# Tuning a minibinder against a tetratricopeptide repeat protein

The target is a tetratricopeptide repeat group 5 domain-containing protein from Bdellovibrionales, and the sequence used here may be a single domain of it.

Target sequence: MLKEKLVEAIALRKNNKPQEAETLFKELLKDYPEDAEVNYQMAWTCDFMGKESDAVPFYEKAIANGLVTDRDGAMLGLGSTFRCLGEYEKSLKVFDQALTEFPDHRSIKVFRALTLYNLGRAEESVSQLLIQLIETTSDTEIKSYDRALRFYSDKLNETWK

The binding site lies mostly on the target's helices and mixes aliphatic and aromatic side chains with charged ones. The binder is a 63-residue miniprotein with two helices joined by a loop.

Starting binder sequence: GLLTKKEKKELLPKYMDEIENLVFEQVEHGGGPASEGMKADIVRTLSALEQIVKEKWEAQPDD

Structure prediction before any mutation:
Amino acid sequence: MLKEKLVEAIALRKNNKPQEAETLFKELLKDYPEDAEVNYQMAWTCDFMGKESDAVPFYEKAIANGLVTDRDGAMLGLGSTFRCLGEYEKSLKVFDQALTEFPDHRSIKVFRALTLYNLGRAEESVSQLLIQLIETTSDTEIKSYDRALRFYSDKLNETWK
Amino acid sequence: GLLTKKEKKELLPKYMDEIENLVFEQVEHGGGPASEGMKADIVRTLSALEQIVKEKWEAQPDD
């Protein structure tokens, strides 16, 4: 059954047996080639084994076929996989799409900022990371500089004359 | 401005250390421990970003 074999394959990956997990996911894909969850778990297993180029079409199919559970994780995974492959424009496009669906998703914002650096947009990258720091920190000294940090974050994107 | 050049110099390394902690927390939240290659890439990226901020702030007029 799909559910039982899916659980078994995920457990194999979690027990550091990703090749065995991949074999089970390949069997599932013969019977359920369009299943969003199977495609997502296969993509994750490819990434686990360092087969990032193989992971891309599985992520794309999972997202296109309406993955619901862990959809944010799939979009984070695809964007990060594109970044690892040097496909930075595709990475940014995925992260931008993901933020329309998950506008408060901090992990996507953080990894998007890394992709911005790879695209030569370093000032925007660090500006976005500073915003995430301000929003998450419990350090009272950092919080006391909130207004200053926001001001200088905005100034990083300006050309000095 | 809101900060002197001395304050910017003293605070920037602290902020970058905290950003590094935040980034690694997001990696672990999203998929477990980062590989050694991913960790090295993140550290190298944040070091480059720190240098860019440092240069930008040093180019600003004194406040």
């Amino acid at each position: 059954m799909l559910k039982e074999k899916l659980v078994e394959a995920i457990a194999l990956r979690k027990n550091n047996k990703p090749q065995e997990a991949e074999t089970l996911f390949k069997e599932l894909l013969k019977d359920y080639p369009e299943d969003a969850e199977v495609n997502y778990q296969m993509a994750w297993t490819c990434d686990f084994m360092g087969k990032e180029s193989d992971a891309v079409p599985f992520y794309e199919k999972a997202i296109a076929n309406g993955l619901v559970t862990d959809r944010d994780g799939a979009m984070l995974g695809l964007g990060s996989t594109f970044r690892c492959l040097g496909e930075y424009e595709k990475s940014l496009k995925v992260f931008d799409q993901a933020l329309t669906e998950f506008p408060d998703h901090r992990s996507i914002k953080v990894f998007r900022a890394l992709t911005l650096y790879n695209l030569g947009r370093a000032e925007e990258s660090v500006s976005q990371l500073l915003i995430q720091l301000i929003e998450t920190t419990s350090d009272t000294e950092i919080k006391s500089y909130d207004r200053a940090l926001r001001f200088y974050s905005d100034k990083l994107n300006e050309t000095w004359k | 401005g809101l900060l002197t050049k001395k304050e910017k110099k003293e605070l920037l390394p602290k902020y970058m250390d905290e950003i590094e902690n935040l980034v690694f927390e997001q990696v672990e939240h999203g998929g477990g421990p980062a590989s050694e290659g991913m960790k090295a890439d993140i550290v190298r990226t944040l070091s480059a970003l720190e240098q860019i901020v440092k240069e930008k702030w040093e180019a600003q007029p004194d406040d």

All structures and outcomes here are computed, not measured, and come from assessing the interface of a predicted complex. Each candidate is made from the baseline, the best design so far, and compared with it. Mutations are always in the binder.

## Leucine 11 to phenylalanine

Problem: Leu11, in the binder's first helix, rests against the target's Tyr145. What happens on changing leucine 11 to phenylalanine?

Solution: The mutation is predicted to be neutral and is not kept. Phe11 still meets Tyr145, and binder Pro33 gains contact with target Phe48. Either hydrophobic side chain seems adequate here.

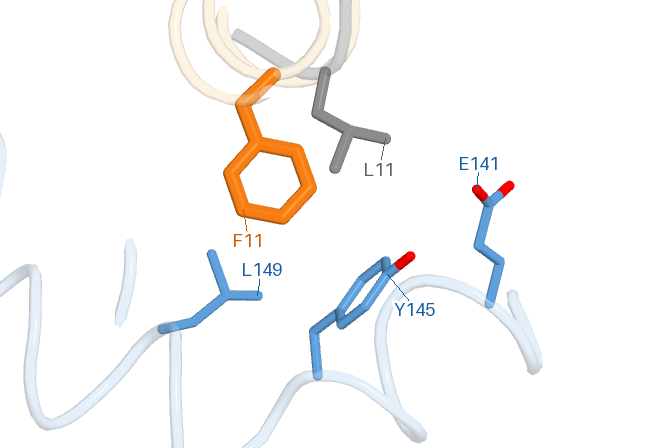
Leucine 11 (gray) to phenylalanine (orange), with target Glu141, Tyr145 and Leu149 (blue). Dashes in these pictures mark polar contacts in a single prediction; some don't hold up in repeat predictions, and the text doesn't count them.

## Leucine 22 to proline

Problem: Leu22, in the first helix, touches target Val110, Gln132 and Thr136. How does leucine 22 to proline fare?

Solution: It ranks far lower, so leucine stays. The binder can no longer be placed reliably on the target. Losing leucine's fit is a likely cause, and proline may also distort the helix because it lacks a backbone amide hydrogen.

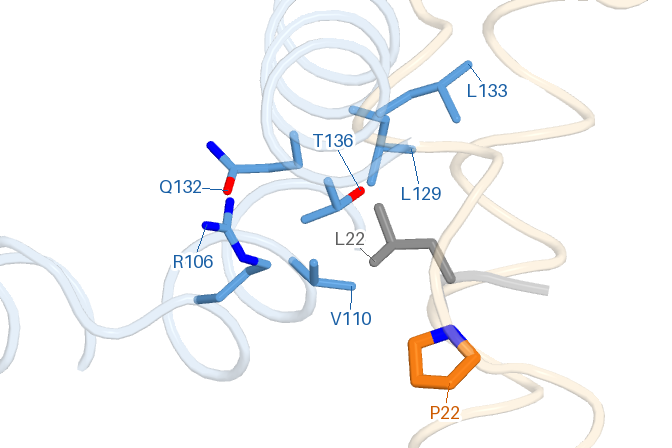
Leucine 22 to proline, overlaid on the baseline pose, with target Val110, Gln132 and Thr136.

## Lysine 56 to histidine

Problem: Lys56, in the second helix, lies against target Glu123 and Leu156. What follows from lysine 56 to histidine?

Solution: This candidate is expected to be a much weaker binder and is dropped. Its position on the target is uncertain. Histidine, shorter and mostly uncharged, probably cannot replace a flexible chain that brings a positive charge toward Glu123.

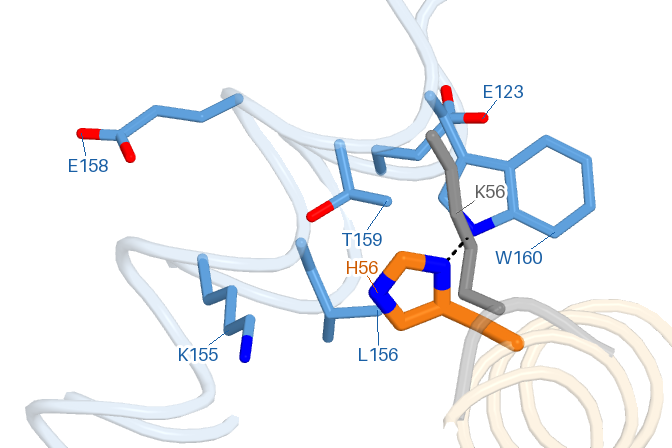
Lysine 56 to histidine, with target Glu123, Leu156 and Trp160.

## Lysine 14 to histidine

Problem: Lys14, in the first helix, forms salt bridges with target Asp139 and Glu141 and touches Ile142. What does lysine 14 to histidine do?

Solution: The mutation is predicted to be strongly deleterious, and lysine remains. No dependable model of the complex emerges. The acidic pair probably calls for lysine's reach and steady positive charge.

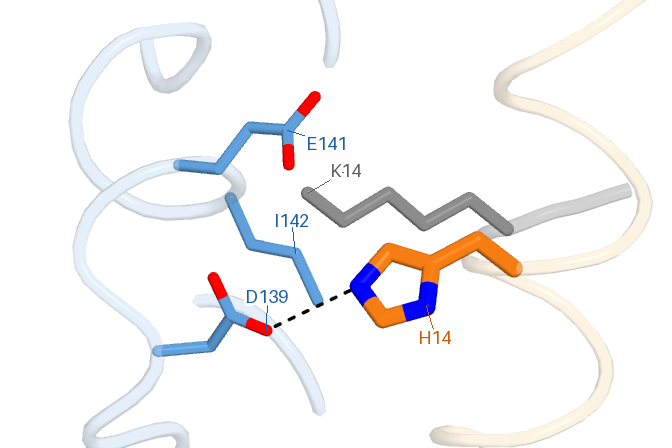
Lysine 14 to histidine, beside target Asp139, Glu141 and Ile142.

## Aspartate 63 to phenylalanine

Problem: Asp63, at the binder's C terminus, hydrogen-bonds to target Tyr152. Where does aspartate 63 to phenylalanine rank?

Solution: It ranks lower and is set aside. Phe63 finds no lasting contact with the target. The ring cannot reproduce the carboxylate's hydrogen bond and apparently offers nothing in exchange.

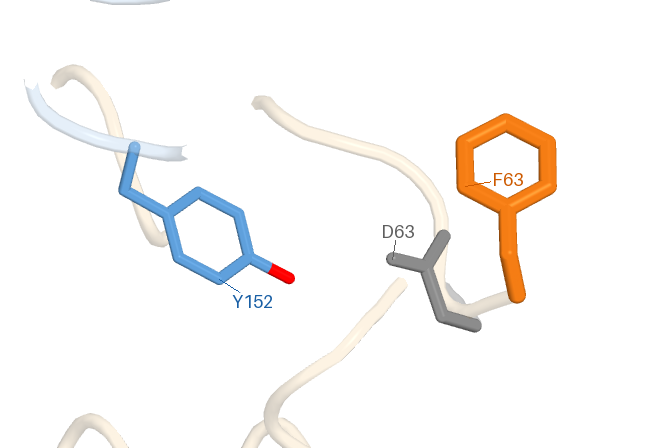
Aspartate 63 to phenylalanine, with target Tyr152.

## Glutamine 26 to glutamate

Problem: Gln26, in the first helix, contacts target Arg106, Ser107 and Val110, and hydrogen-bonds to both the backbone and side chain of Ser107. What is the effect of glutamine 26 to glutamate?

Solution: The candidate ranks about level with the baseline, which stands. Glu26 keeps the same neighbors and the bond to the serine side chain, but loses the backbone bond. Binder Pro33 and Met38 pick up target Phe48 and Phe111, respectively. Having glutamine's length may let glutamate preserve most of the fit.

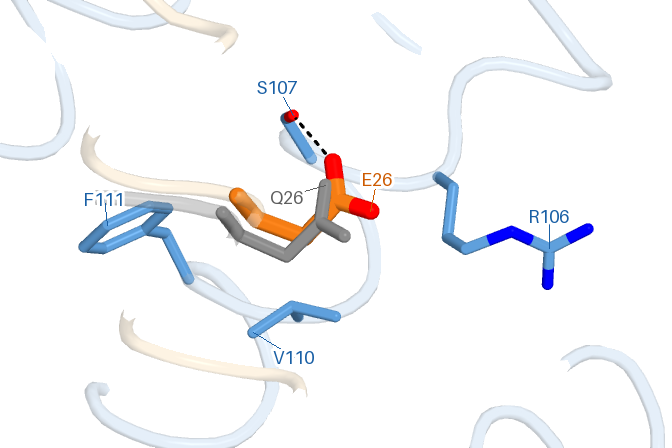
Glutamine 26 to glutamate, with target Arg106, Ser107 and Val110.

## Glutamine 26 to asparagine

Problem: The same Gln26 bonds to target Ser107 while leaning on Arg106 and Val110. What about glutamine 26 to asparagine?

Solution: A weaker binder is expected, so glutamine stays. Asn26 retains the hydrogen bonds to Ser107 but no longer reaches Arg106 or Val110. Elsewhere, binder Ile42 gains target Leu114, and binder Gln60 leaves target Trp160. Taken with glutamate, this suggests that length and packing matter more here than the amide group.

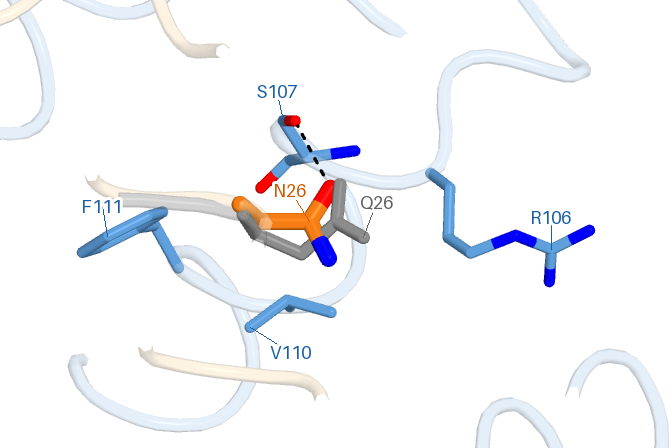
Glutamine 26 to asparagine, with target Arg106, Ser107 and Val110.

## Isoleucine 19 to lysine

Problem: Ile19, in the first helix, sits among target Leu129, Leu130 and Leu133. How does the design respond to isoleucine 19 to lysine?

Solution: It ranks far lower, and the mutation is discarded. The prediction settles on no convincing binding arrangement. A likely reason is the cost of burying a charge among leucines, which cannot replace the water it gives up.

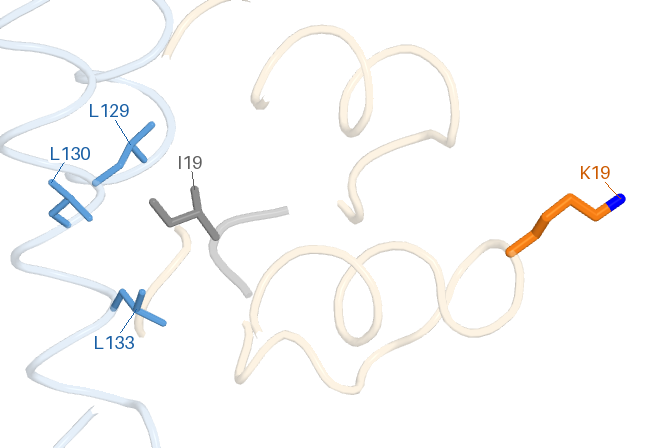
Isoleucine 19 to lysine, overlaid on the baseline pose, with target Leu129, Leu130 and Leu133.

## Glycine 31 to tryptophan

Problem: Gly31, in the loop between the helices, only grazes target Trp44. What comes of glycine 31 to tryptophan?

Solution: The mutation is predicted to be neutral and is not carried forward. Trp31 reaches target Leu76, Ser80 and Phe111. The contacts alone do not explain why this extra packing brings no gain.

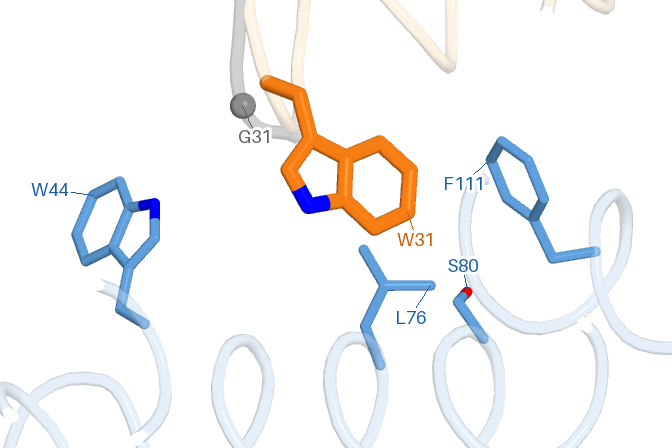
Glycine 31 to tryptophan, with target Trp44, Leu76, Ser80 and Phe111.

## Leucine 49 to tyrosine

Problem: Leu49, in the second helix, contacts target Tyr117, Ala122, Ser125 and Val126. How does leucine 49 to tyrosine compare?

Solution: This candidate is expected to be a far weaker binder, so leucine is retained. Its placement is too uncertain to show new contacts. The pocket is probably too tight for a longer, rigid ring tipped with a hydroxyl.

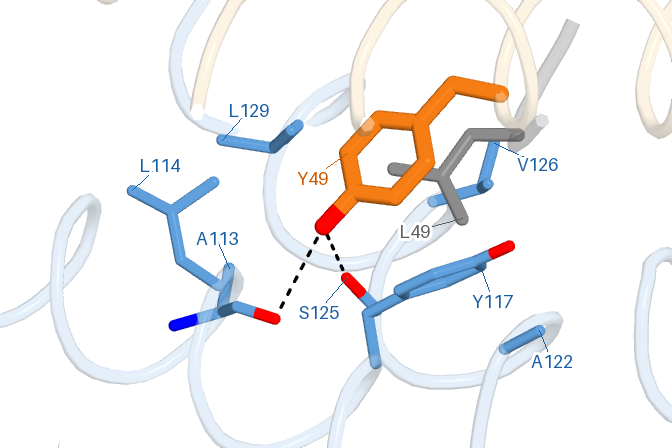
Leucine 49 to tyrosine, among target Tyr117, Ala122, Ser125 and Val126.

## Histidine 29 to arginine

Problem: His29, at the end of the first helix, brushes target Ser107. What happens with histidine 29 to arginine?

Solution: The ranking is essentially unchanged, and the baseline holds. Arg29 also just skims Ser107, while binder Met38 gains target Phe111 and binder Lys56 loses target Glu123. Position 29 seems too peripheral for this swap to matter.

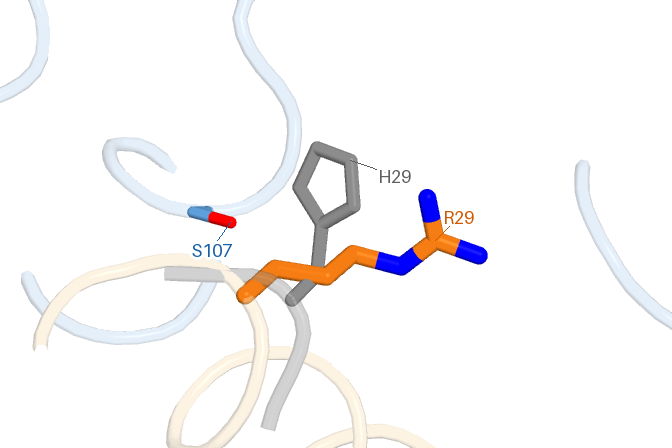
Histidine 29 to arginine, near target Ser107.

## Lysine 8 to leucine

Problem: Lys8, early in the first helix, lies against target Tyr152. What does lysine 8 to leucine change?

Solution: It is predicted to be neutral and is not adopted. Leu8 touches both Tyr152 and Trp160 of the target. Binder Pro33 gains target Trp44 and Asp47, but binder Leu2 and Leu3 lose a backbone hydrogen bond and a packing contact, respectively, with Tyr152. These and other shifts may cancel out.

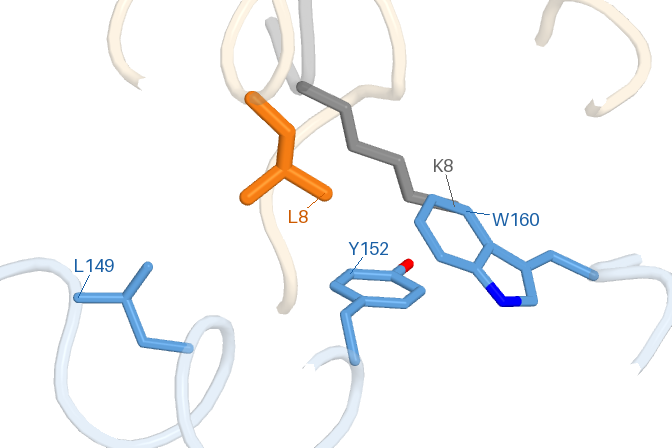
Lysine 8 to leucine, with target Leu149, Tyr152 and Trp160.

## Leucine 22 to histidine

Problem: Binder Leu22 lies against the target's nonpolar Val110 and polar Gln132 and Thr136. Where does leucine 22 to histidine rank?

Solution: It ranks far lower and is rejected. As with proline, no trustworthy bound structure results. Histidine lacks proline's backbone restriction, so the shared problem is probably the loss of leucine's hydrophobic shape.

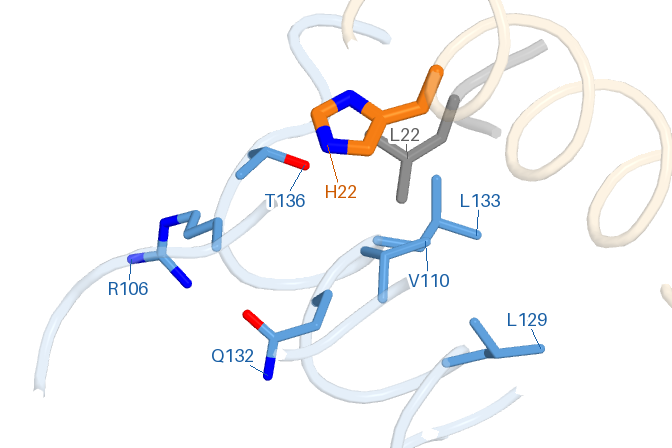
Leucine 22 to histidine, with target Val110, Gln132 and Thr136.

## Glycine 32 to leucine

Problem: Gly32, in the connecting loop, has no consistent contact with the target. What is the effect of glycine 32 to leucine?

Solution: The mutation is predicted to be beneficial, and this candidate becomes the baseline. Leu32 settles against target Leu76, Ser80 and Phe111, while binder Pro33 meets target Trp44, Asp47 and Phe48. Trp31 reaches the same patch as Leu32 without benefit, so the gain may come from filling it in a way that also seats the neighboring proline.

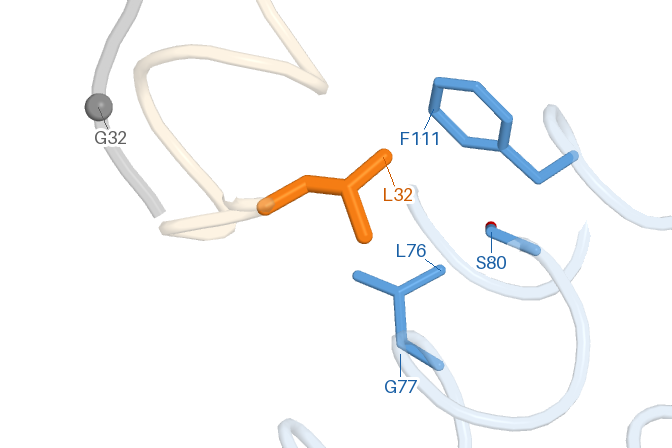
Glycine 32 to leucine, with the earlier binder overlaid on the candidate's pose, beside target Leu76, Ser80 and Phe111.

## Isoleucine 52 to tyrosine

Problem: In the new baseline, Ile52 of the second helix touches target Tyr117 and Ala122. How does isoleucine 52 to tyrosine fare?

Solution: It ranks about the same, so isoleucine stays. Tyr52 contacts target Ala122, Glu123 and Val126 and hydrogen-bonds to Asn157. Among other shifts, binder Leu49 loses Ala122 and binder Gln26 loses its bond to the backbone of target Ser107. The ring seems to fit by trading some contacts for others.

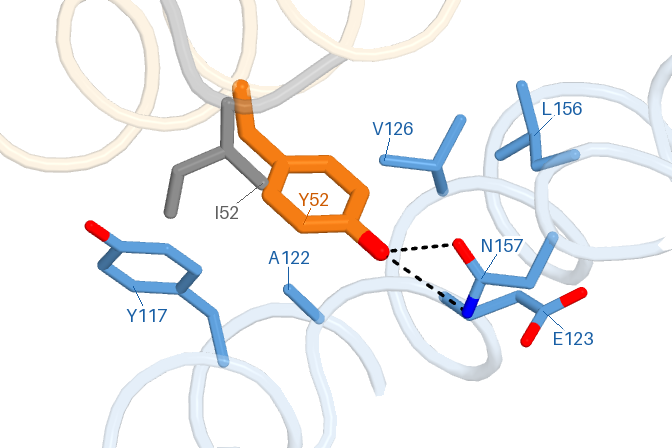
Isoleucine 52 to tyrosine, with target Ala122, Glu123, Val126 and Asn157.

## Isoleucine 19 to leucine

Problem: Binder Ile19 still faces target Leu129, Leu130 and Leu133. What follows from isoleucine 19 to leucine?

Solution: A neutral effect is predicted, and the baseline is unchanged. Leu19 keeps Leu129 and Leu133 but not Leu130. Set against the lysine result, this suggests that hydrophobic character matters more than exact branching.

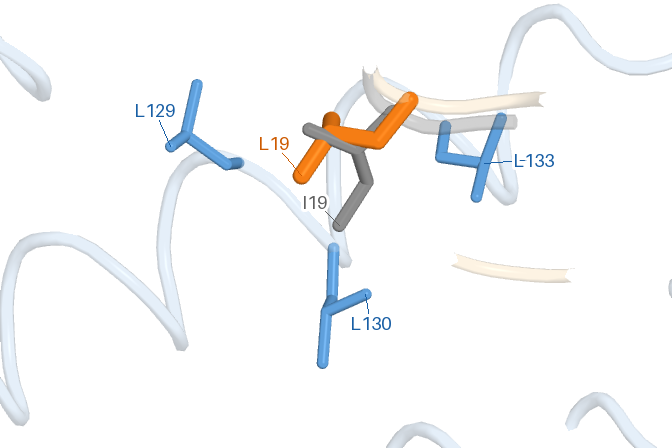
Isoleucine 19 to leucine, with target Leu129, Leu130 and Leu133.

## Glutamate 18 to valine

Problem: Glu18, in the first helix, rests on target Leu133 and Ile142, close to the like charge of Asp139. What does glutamate 18 to valine do?

Solution: The candidate is expected to be a weaker binder and is not kept. Val18 holds both hydrophobic contacts and removes the apparent repulsion, so the local contacts do not explain the result. Binder Met38 loses target Phe111, but that also happens in the neutral Leu19 candidate. Valine's low helix propensity is one possible cause.

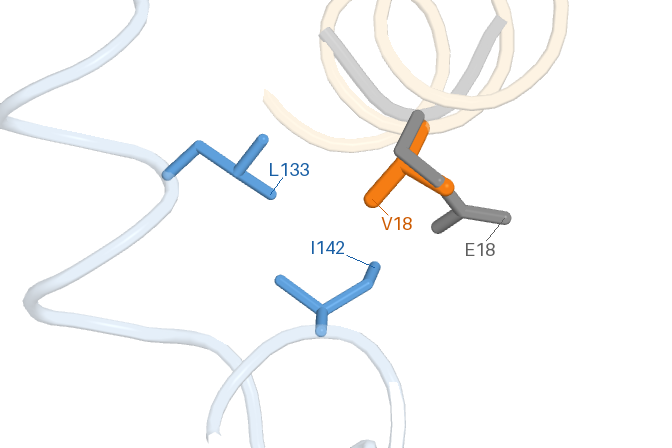
Glutamate 18 to valine, with target Leu133 and Ile142.

## Methionine 16 to phenylalanine

Problem: Met16, in the first helix, makes no sustained contact with the target. Where does methionine 16 to phenylalanine rank?

Solution: It ranks higher, and Phe16 joins Leu32 in the baseline. The ring only brushes target Val126, while binder Gln26 gains a hydrogen bond from its backbone to target Ser107 and binder Met38 loses target Phe111. These contacts explain little. Perhaps the ring steadies the packing between the binder's own helices.

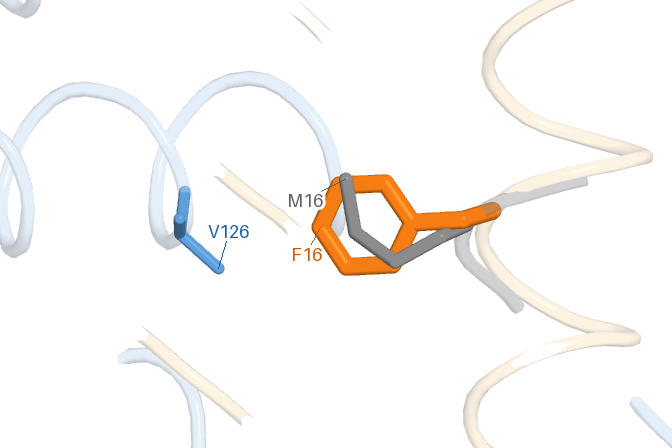
Methionine 16 to phenylalanine, near target Val126.

## Tyrosine 15 to valine

Problem: Tyr15, in the first helix, contacts target Ile142 and Leu149. What comes of tyrosine 15 to valine?

Solution: A stronger binder is expected, and the mutation is carried forward. Val15 keeps only Leu149. Binder Leu2 and Lys56 regain target Arg147 and Glu123, respectively, while binder Leu22 loses target Val110. A smaller side chain may let the binder settle more comfortably, though the contacts do not establish this.

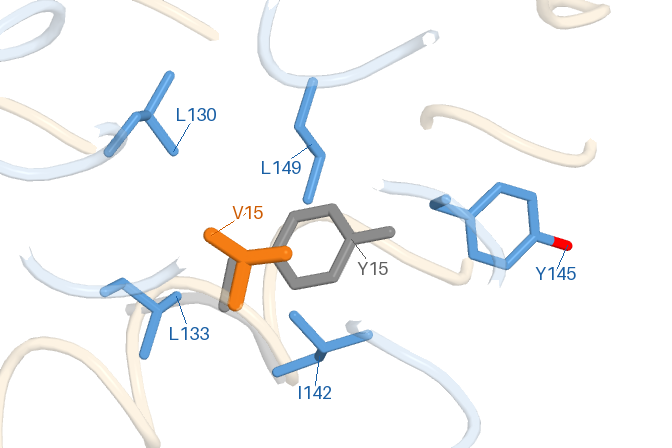
Tyrosine 15 to valine, with target Leu133, Ile142, Tyr145 and Leu149.

## The resulting design

The best design overall combines glycine 32 to leucine, methionine 16 to phenylalanine and tyrosine 15 to valine. It ranks far higher than the start, and its interface is predicted with confidence.

Final binder sequence: GLLTKKEKKELLPKVFDEIENLVFEQVEHGGLPASEGMKADIVRTLSALEQIVKEKWEAQPDD

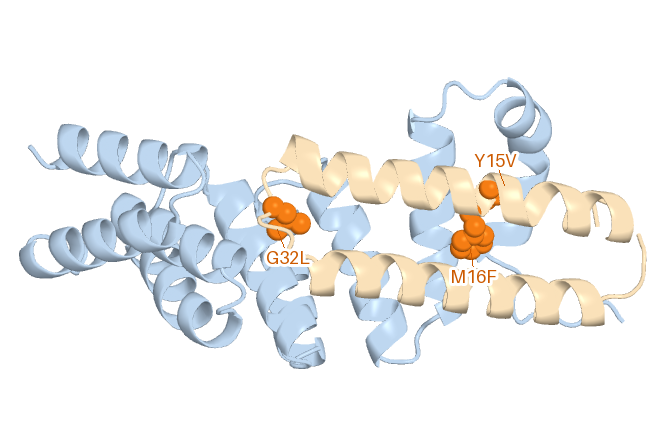
The whole complex, with the target pale blue, the binder pale orange and the side chains that differ from the start as orange spheres.

## What this target wants from a binder

The predictions favor medium-sized aliphatic side chains at the center of the interface. That means isoleucine or leucine at binder position 19 against target Leu129 and Leu133, leucine at 22 beside target Gln132 and Thr136, and leucine at 49 in the pocket around target Tyr117 and Val126.

Around this center, they favor long polar side chains. Binder Lys14 pairs with target Asp139 and Glu141, binder Lys56 pairs with target Glu123, and glutamine or glutamate at 26 reaches target Ser107 and its neighbors. The predicted gains come from a loop leucine at 32 against target Leu76, Ser80 and Phe111, a compact valine at 15, and a phenylalanine at 16 that may act indirectly.

The predictions disfavor lysine at binder position 19, proline or histidine at 22, tyrosine at 49, histidine at 14 or 56, and the shorter asparagine at 26. They also prefer Glu18 to valine and Asp63 to phenylalanine. Added bulk and new contacts alone, as at positions 31 and 52, do not ensure stronger predicted binding.